# Substitutions in a minibinder against a prolyl aminopeptidase

The target, a prolyl aminopeptidase from Actinomycetes (possibly just one domain of it): MQTDSGWVDVPHARIYWEATGNPDGFPVLYLHGGPGSSLGQGGYRKRHDPRRFLTVGLDQRGCGRSTPAAYEDLDHLHDNTTQTLVQDIEAVRKHLGIEQCIVTGAS

The starting design, an 81-residue minibinder: SFFEELRRLGYEVARSIAEALAARMPAELGAEVYRVESLSDLEGLPEEIRDPVRLALEAVLAAGEDYAFIDVVHRRRRRRN

A model of the two together, with the target as the first chain:
């Protein structure tokens, strides 16, 4: 089982991602809950068998290890829209070369 | 309640991602989106992704969380003629 991580540059932010499990496994994209949440201590990583899946999480913009934190860039607070979030996630997906996936989430 | 709103928001975001991925596929990969909420939904999936989706769904159901969801974006393989 392997864990890899990094950041992807997007307009006005750097989005933190981490990938755990089998690099050749079926990709699962985990979405943490809304504002004030994050990937936290990574409990989501244990949901799927790491031998069969590549489980990917990201800290949504303004959250967790993504930068800037929401309080650090008040001029771009309006960027936290669903459409902007989709674009951020697409950037991570493309960076990792993911062409098909399961999308899952929890509160 | 606050937790109910967070769950709805997470669902809406995942849906939007799946739809955005599918919308980009004619330009890049060609994709289909499948919503899977129960084991009976597996019958509608392409055979080649049915097993991994079944395993993921079983794991979600076994977790016993207040909610969980699976949307599947599948790249349709193109044939050369």
């Amino acid at each position: 089982m392997q864990t890899d991580s990094g950041w992807v540059d997007v307009p006005h932010a750097r989005i933190y991602w981490e990938a755990t499990g089998n690099p050749d496994g079926f990709p699962v994209l985990y979405l943490h809950g809304g504002p004030g949440s994050s990937l936290g201590q990574g409990g989501y990583r244990k949901r799927h068998d790491p031998r069969r899946f590549l489980t990917v999480g990201l800290d949504q913009r303004g959250c967790g290890r993504s930068t800037p934190a929401a309080y650090e860039d008040l001029d771009h607070l309006h960027d936290n829209t669903t459409q902007t979030l989709v674009q951020d996630i697409e950037a991570v997906r493309k960076h990792l070369g993911i062409e098909q996936c399961i999308v899952t989430g929890a509160s | 309640s606050f937790f109910e709103e967070l769950r709805r928001l997470g669902y809406e975001v995942a849906r939007s991602i799946a739809e955005a991925l599918a919308a980009r596929m004619p330009a890049e990969l060609g994709a289909e989106v499948y919503r899977v909420e129960s084991l009976s939904d597996l019958e509608g999936l392409p055979e080649e992704i049915r097993d991994p989706v079944r395993l993921a769904l079983e794991a979600v159901l076994a977790a016993g969380e207040d909610y969980a969801f699976i949307d599947v974006v599948h790249r349709r393989r193109r044939r050369r003629n």

All structures and binding outcomes here were computed, and none came from an assay.

In the starting model, the binder's second strand ran alongside the target's C-terminal strand, C101 to S107. Binder helix 1 lay against target L31, V86, I89 and E90, while helix 3 covered target F26 and F53, near R47 and R52. Each design was built on and compared with the best one so far, called the reference.

## 1. S16A

The takeaway for S16A was that predicted binding held steady. The serine in helix 1 only grazed target T82 and V86, and alanine still grazed T82, so the hydroxyl seemed dispensable. The starting design remained the reference.

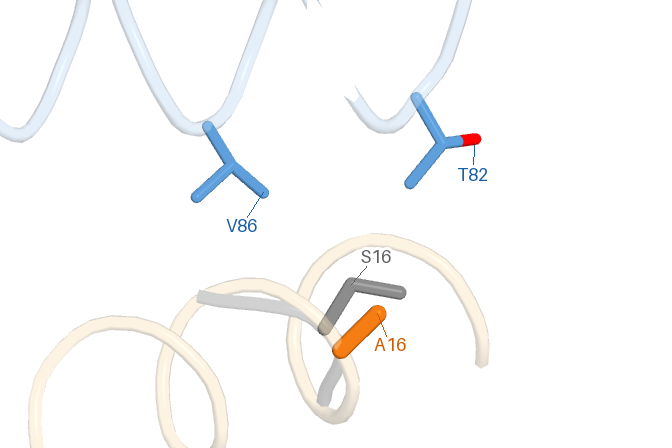
S16A near target T82 and V86, with the old side chain gray, the new one orange and target residues blue, as in all the close-ups. These views use one predicted model apiece and draw its polar contacts as dashes; the text goes by what most predictions agree on, which may be fewer bonds.

## 2. H74Y

With H74Y present, the binder's modelled hold on the target stayed about the same. The histidine on strand 2 had hydrogen-bonded to target Q100, which tyrosine merely brushed. That bond apparently mattered little, and the reference stood.

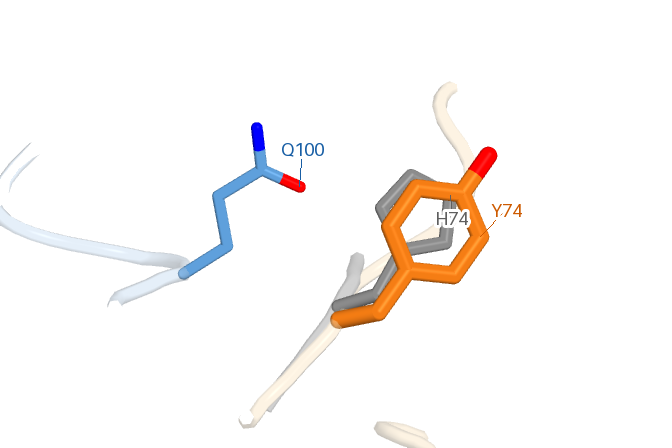
H74Y beside target Q100.

## 3. Y67N

For the Y67N variant, the predicted strength of binding persisted. The tyrosine on strand 2 had rested against target A106 and S107 and hydrogen-bonded to the S107 backbone. Asparagine kept only contact with S107, suggesting that the ring was not essential here. It was not carried forward.

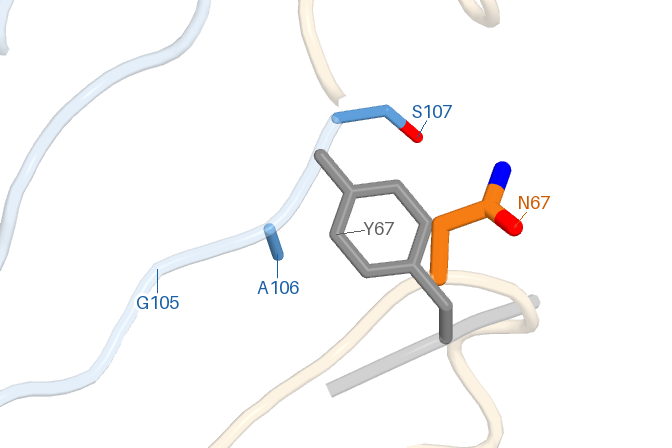
Y67N with target G105, A106 and S107.

## 4. L55V

The computed affinity of the L55V variant held steady. Both side chains lay against target F53 from helix 3, so the shorter hydrophobe appeared sufficient. The salt bridge from binder E65 to target R47 disappeared at no evident net cost. The reference was unchanged.

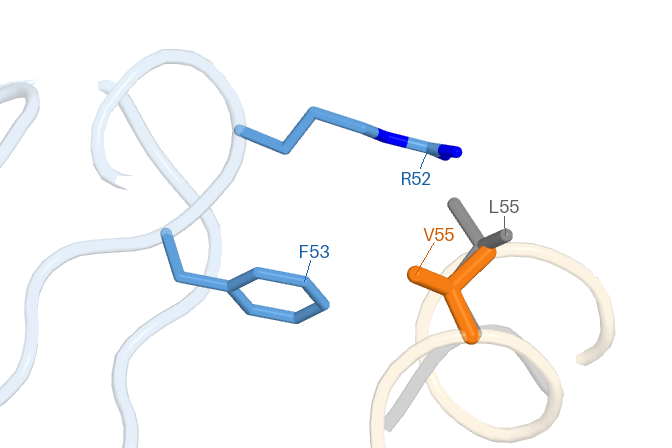
L55V next to target R52 and F53.

## 5. A20K/D51V/L55V/E65D

Relative to the reference, A20K/D51V/L55V/E65D was predicted to bind about the same. In helix 3, D51V gave up a salt bridge to target R52, while V55 contacted both R52 and F53. In helix 1, K20 met target V86 as alanine had. The shorter loop residue D65 kept the bridge to target R47 and added contact with A106. Gains and losses may have cancelled, and none was retained.

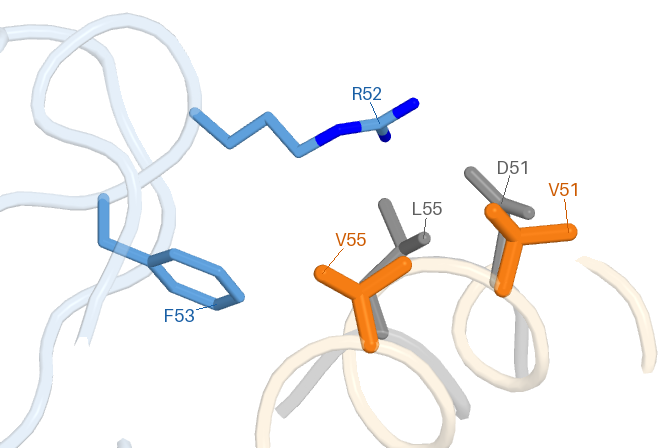
L55V and D51V by target R52 and F53.

## 6. L9W/I17V/P52F/A56L

Against this target, L9W/I17V/P52F/A56L made for a worse binder in the prediction. The larger side chains found new partners: W9 reached target P35, F52 added R52 and F53 to its F26 contact, and L56 left F53 for H48 and I102. However, I17V traded the hydrophobic target residues L31, V86 and I89 for T82 and L85. The extra bulk may have disturbed the fit, but no single cause could be separated. The set was dropped.

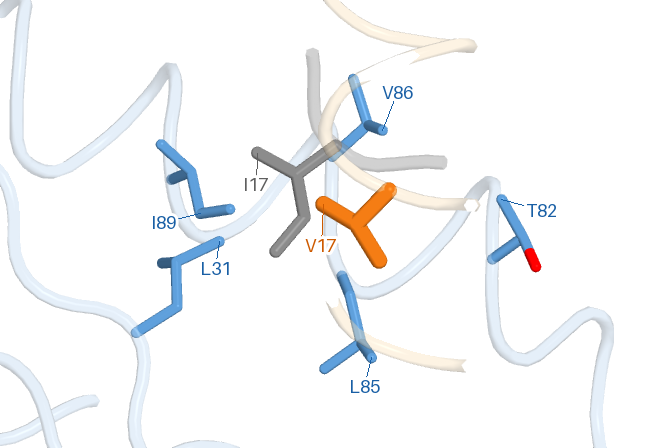
I17V with target L31, T82, L85, V86 and I89, the old binder overlaid on the new pose.

## 7. A63S

The takeaway for A63S was that predicted binding improved. The alanine in helix 3 had no stable partner, and serine only skimmed target R47, which hardly explained the gain. Elsewhere, binder F69 gained contact with target V103 and a backbone hydrogen bond to G105, so better strand pairing may have contributed. This became the reference.

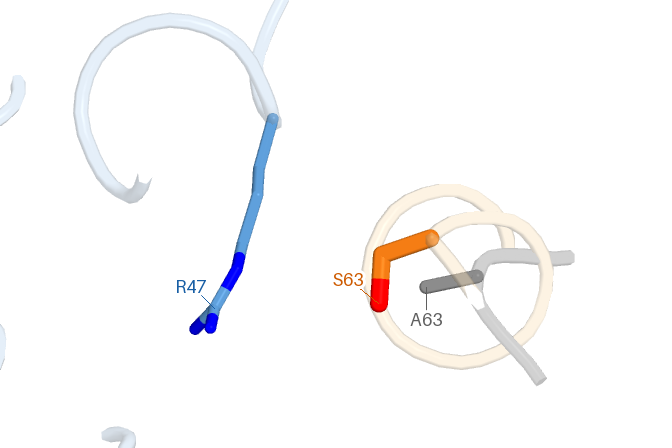
A63S near target R47.

## 8. V13R/P52T/L55E/D71I

With V13R/P52T/L55E/D71I in place, the modelled hold tightened. In helix 1, valine had contacted only target G34, whereas the long arginine also reached P35 and hydrogen-bonded to Q60 and N80. E55 kept contact with target F53 and formed a salt bridge with R52, despite nearby target D49. T52 covered target F26 and F53 as proline had.

I71 preserved the backbone bond to target V103, and its beta-branched side chain generally suits a strand better than aspartate does. All four substitutions entered the reference, and none could be credited alone.

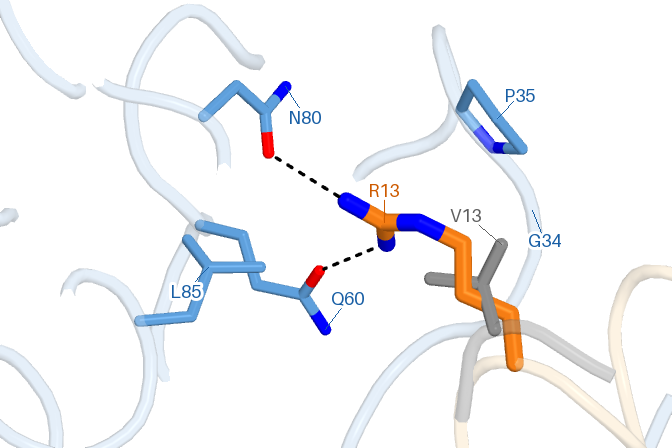
V13R with target G34, P35, Q60, N80 and L85.

## 9. A56L

For the A56L variant, the computed strength of binding stayed level. As in design 6, leucine exchanged target F53 for H48 and I102. There seemed to be room for it, making it a less likely cause of that earlier decline. The reference kept alanine.

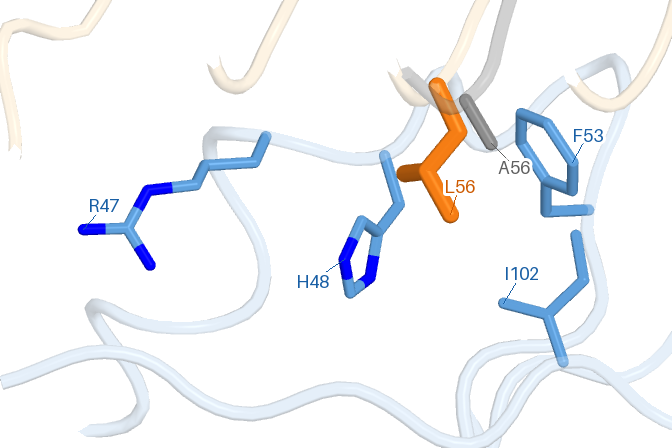
A56L among target R47, H48, F53 and I102.

## 10. A18R/F69L

The predicted affinity of the A18R/F69L variant declined. In helix 1, R18 turned a faint contact with target V103 into a firmer one and hydrogen-bonded to the A106 backbone. On strand 2, F69 had covered target V103, T104 and G105, with backbone bonds to T104 and G105. Leucine lost those bonds and only brushed V103. Weaker strand pairing was a plausible cause, though crowding by arginine was also possible. Neither was kept.

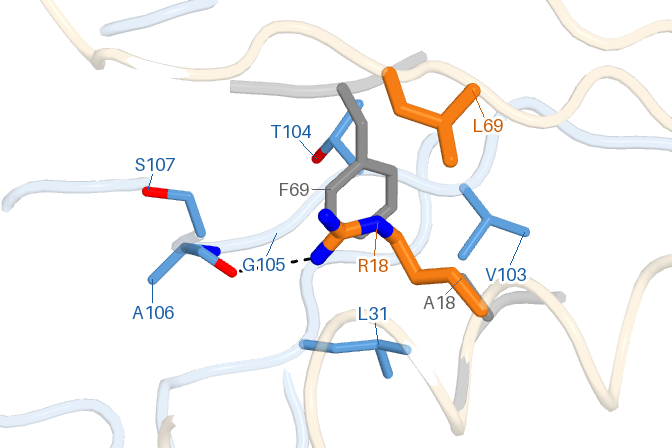
A18R and F69L with target L31 and V103 through S107.

## 11. I17V/R24T/M25N/F69T

Compared with the reference, I17V/R24T/M25N/F69T was expected to bind far worse. V17 added target V86 and I89 to its L31 and L85 contacts, and T24 remained marginal like the arginine before it. But N25 lost methionine's contact with target R93, and binder R13 lost its bond to N80.

T69 only skimmed target V103 and T104, and the backbone bonds at this position vanished again. Threonine normally favors strands, so this hinted that the aromatic ring helped seat the pairing. The design was discarded.

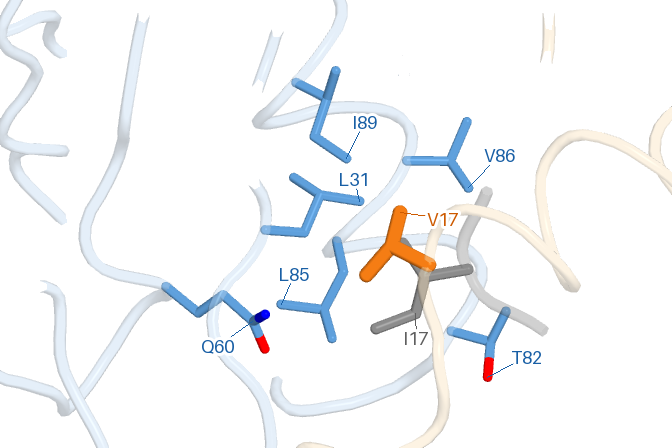
I17V with target L31, Q60, T82, L85, V86 and I89.

## 12. A59G/H74Y

A59G/H74Y made for a better predicted binder. Removing the methyl group in helix 3 reduced position 59's contact with target R47, while binder S63 settled against that arginine. Y74 again gave up the bond to target Q100. Since H74Y had been neutral on the starting design, extra room around R47 was a reasonable guess, but A59G was never tried alone. Both substitutions joined the reference.

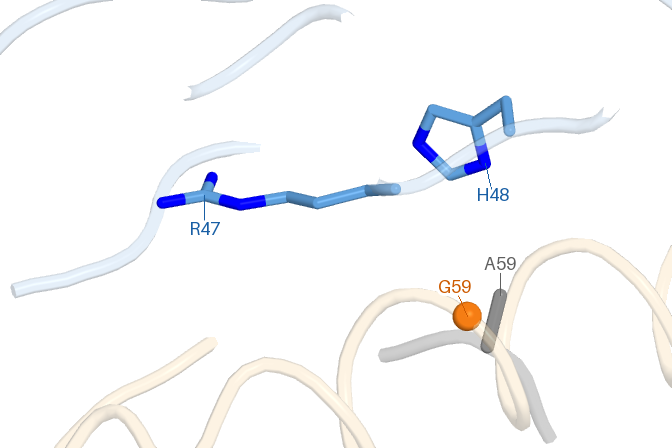
A59G beside target R47 and H48.

## 13. I71L

The takeaway for I71L was that predicted binding deteriorated. The backbone bond to target V103 survived. Among the neighbors, contact with target I102 passed from binder I70 to V72. Leucine lacks isoleucine's beta branch and may have supported the strand less well, although the contacts did not settle this. Isoleucine stayed.

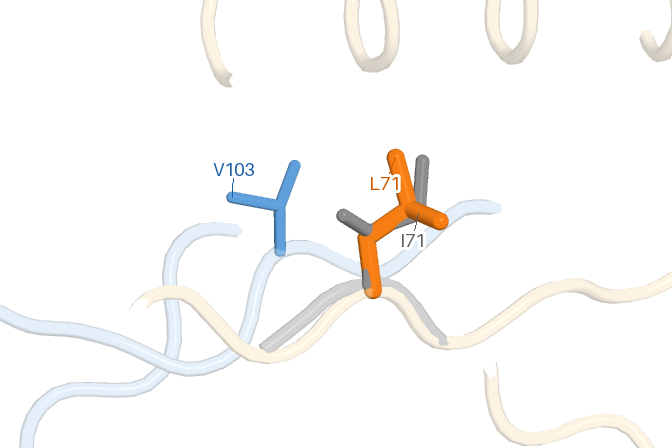
I71L opposite target V103.

## 14. I17L/A56V

With I17L/A56V present, the computed hold was essentially unchanged. L17 extended from target L31 and L85 to V86 and I89, and V56 kept F53 while adding H48 and I102. Both hydrophobic patches seemed to tolerate these shapes without rewarding the wider contact. The reference stood.

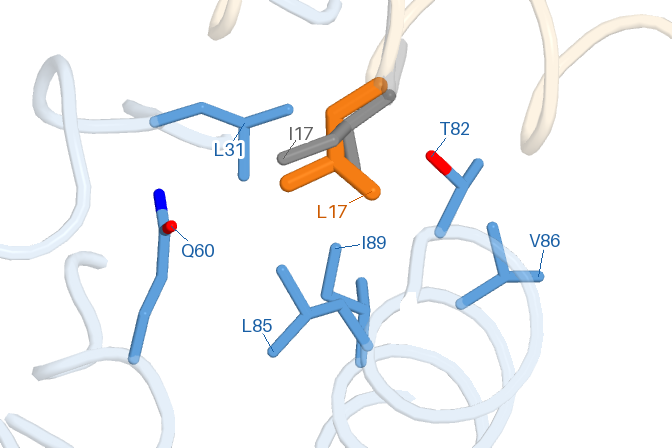
I17L with target L31, Q60, T82, L85, V86 and I89.

## 15. A14I/M25I/Y67F/I71P

For the A14I/M25I/Y67F/I71P variant, the predicted strength of binding shrank sharply. In helix 1, I14 pressed against target L31, which alanine had only grazed, and position 25 stayed peripheral to target E90 and R93. F67 lost tyrosine's contact and backbone pairing with target S107, as binder R7 lost its own bond there.

P71 kept a backbone bond to target V103, but proline has no amide hydrogen to donate and fits strands poorly. Strand distortion or crowding at position 14 could have contributed. Nothing was retained.

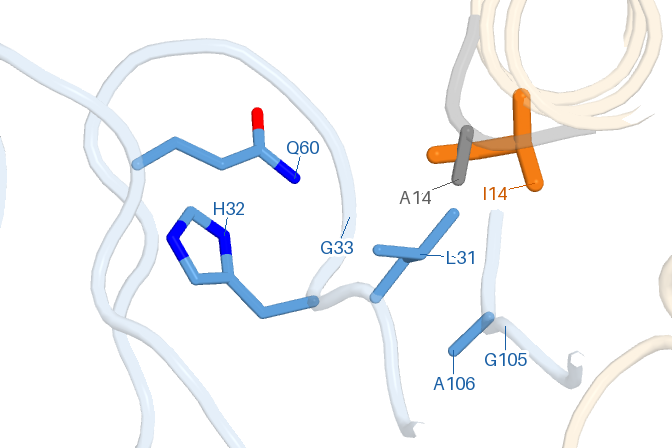
A14I with target L31, H32, G33, Q60, G105 and A106.

## 16. A14V/A18V/E55K/V72A

The modelled affinity of the A14V/A18V/E55K/V72A variant fell steeply. Where the alanines had made only light contact, V14 met target L31 and G33, and V18 met L31 and V103. K55 replaced the salt bridge to target R52 with a like charge, though binder D51 picked up a bridge there. A72, like valine, only brushed target C101 and I102.

Binder R7, E65 and D66 all lost interactions with target S107. Bulk on helix 1 may have pushed the strand end away, but the substitutions could not be disentangled. The reference was kept.

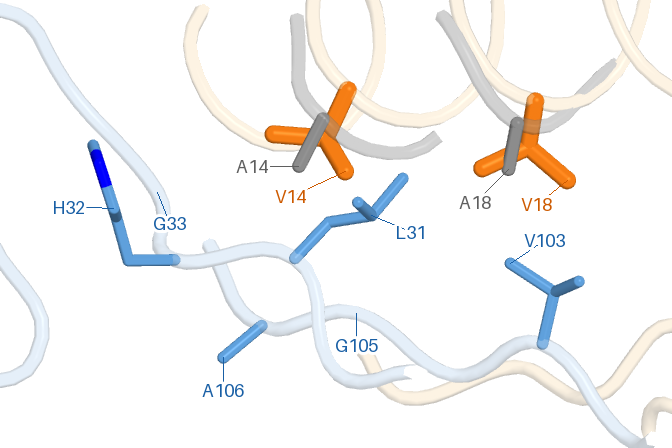
A14V and A18V with target L31, H32, G33, V103, G105 and A106.

## What the target wants from a binder

The best design overall was design 12, carrying V13R/P52T/L55E/A59G/A63S/D71I/H74Y. It was predicted to bind far better than the start, with a confidently modelled interface.

Its sequence: SFFEELRRLGYERARSIAEALAARMPAELGAEVYRVESLSDLEGLPEEIRDTVREALEGVLASGEDYAFIIVVYRRRRRRN

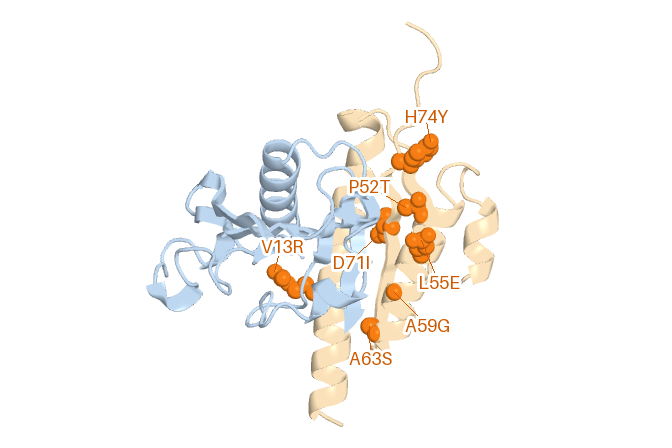
The final complex, with the target pale blue, the binder pale orange and side chains that differ from the start as orange spheres.

The predictions favored a binder strand paired with target C101 to S107 through the backbone at positions 66, 67, 69, 71 and 73. Isoleucine was preferred over leucine at 71, the clearest isolated result on that strand. Phenylalanine at 69 also looked important, although it was only replaced in combinations.

On helix 1, the favored arrangement had a long hydrogen-bond donor at 13 for target Q60 and N80, aliphatic residues at 17 and 21 for the target's L31, L85, V86 and I89 patch, and alanines at 14 and 18. On helix 3, it had T52 and a small or medium hydrophobe at 56 near target F53, with small G59 and S63 beside target R47. Complementary charges completed the interface, with binder E55, E65 and R75 paired to target R52, R47 and E99, respectively.

The predictions argued against leucine at 71 and, less directly because they came in groups, against proline at 71, smaller residues at 69, added bulk at 14 or 18, and lysine at 55. Extra hydrophobic contact alone did not reliably improve predicted binding.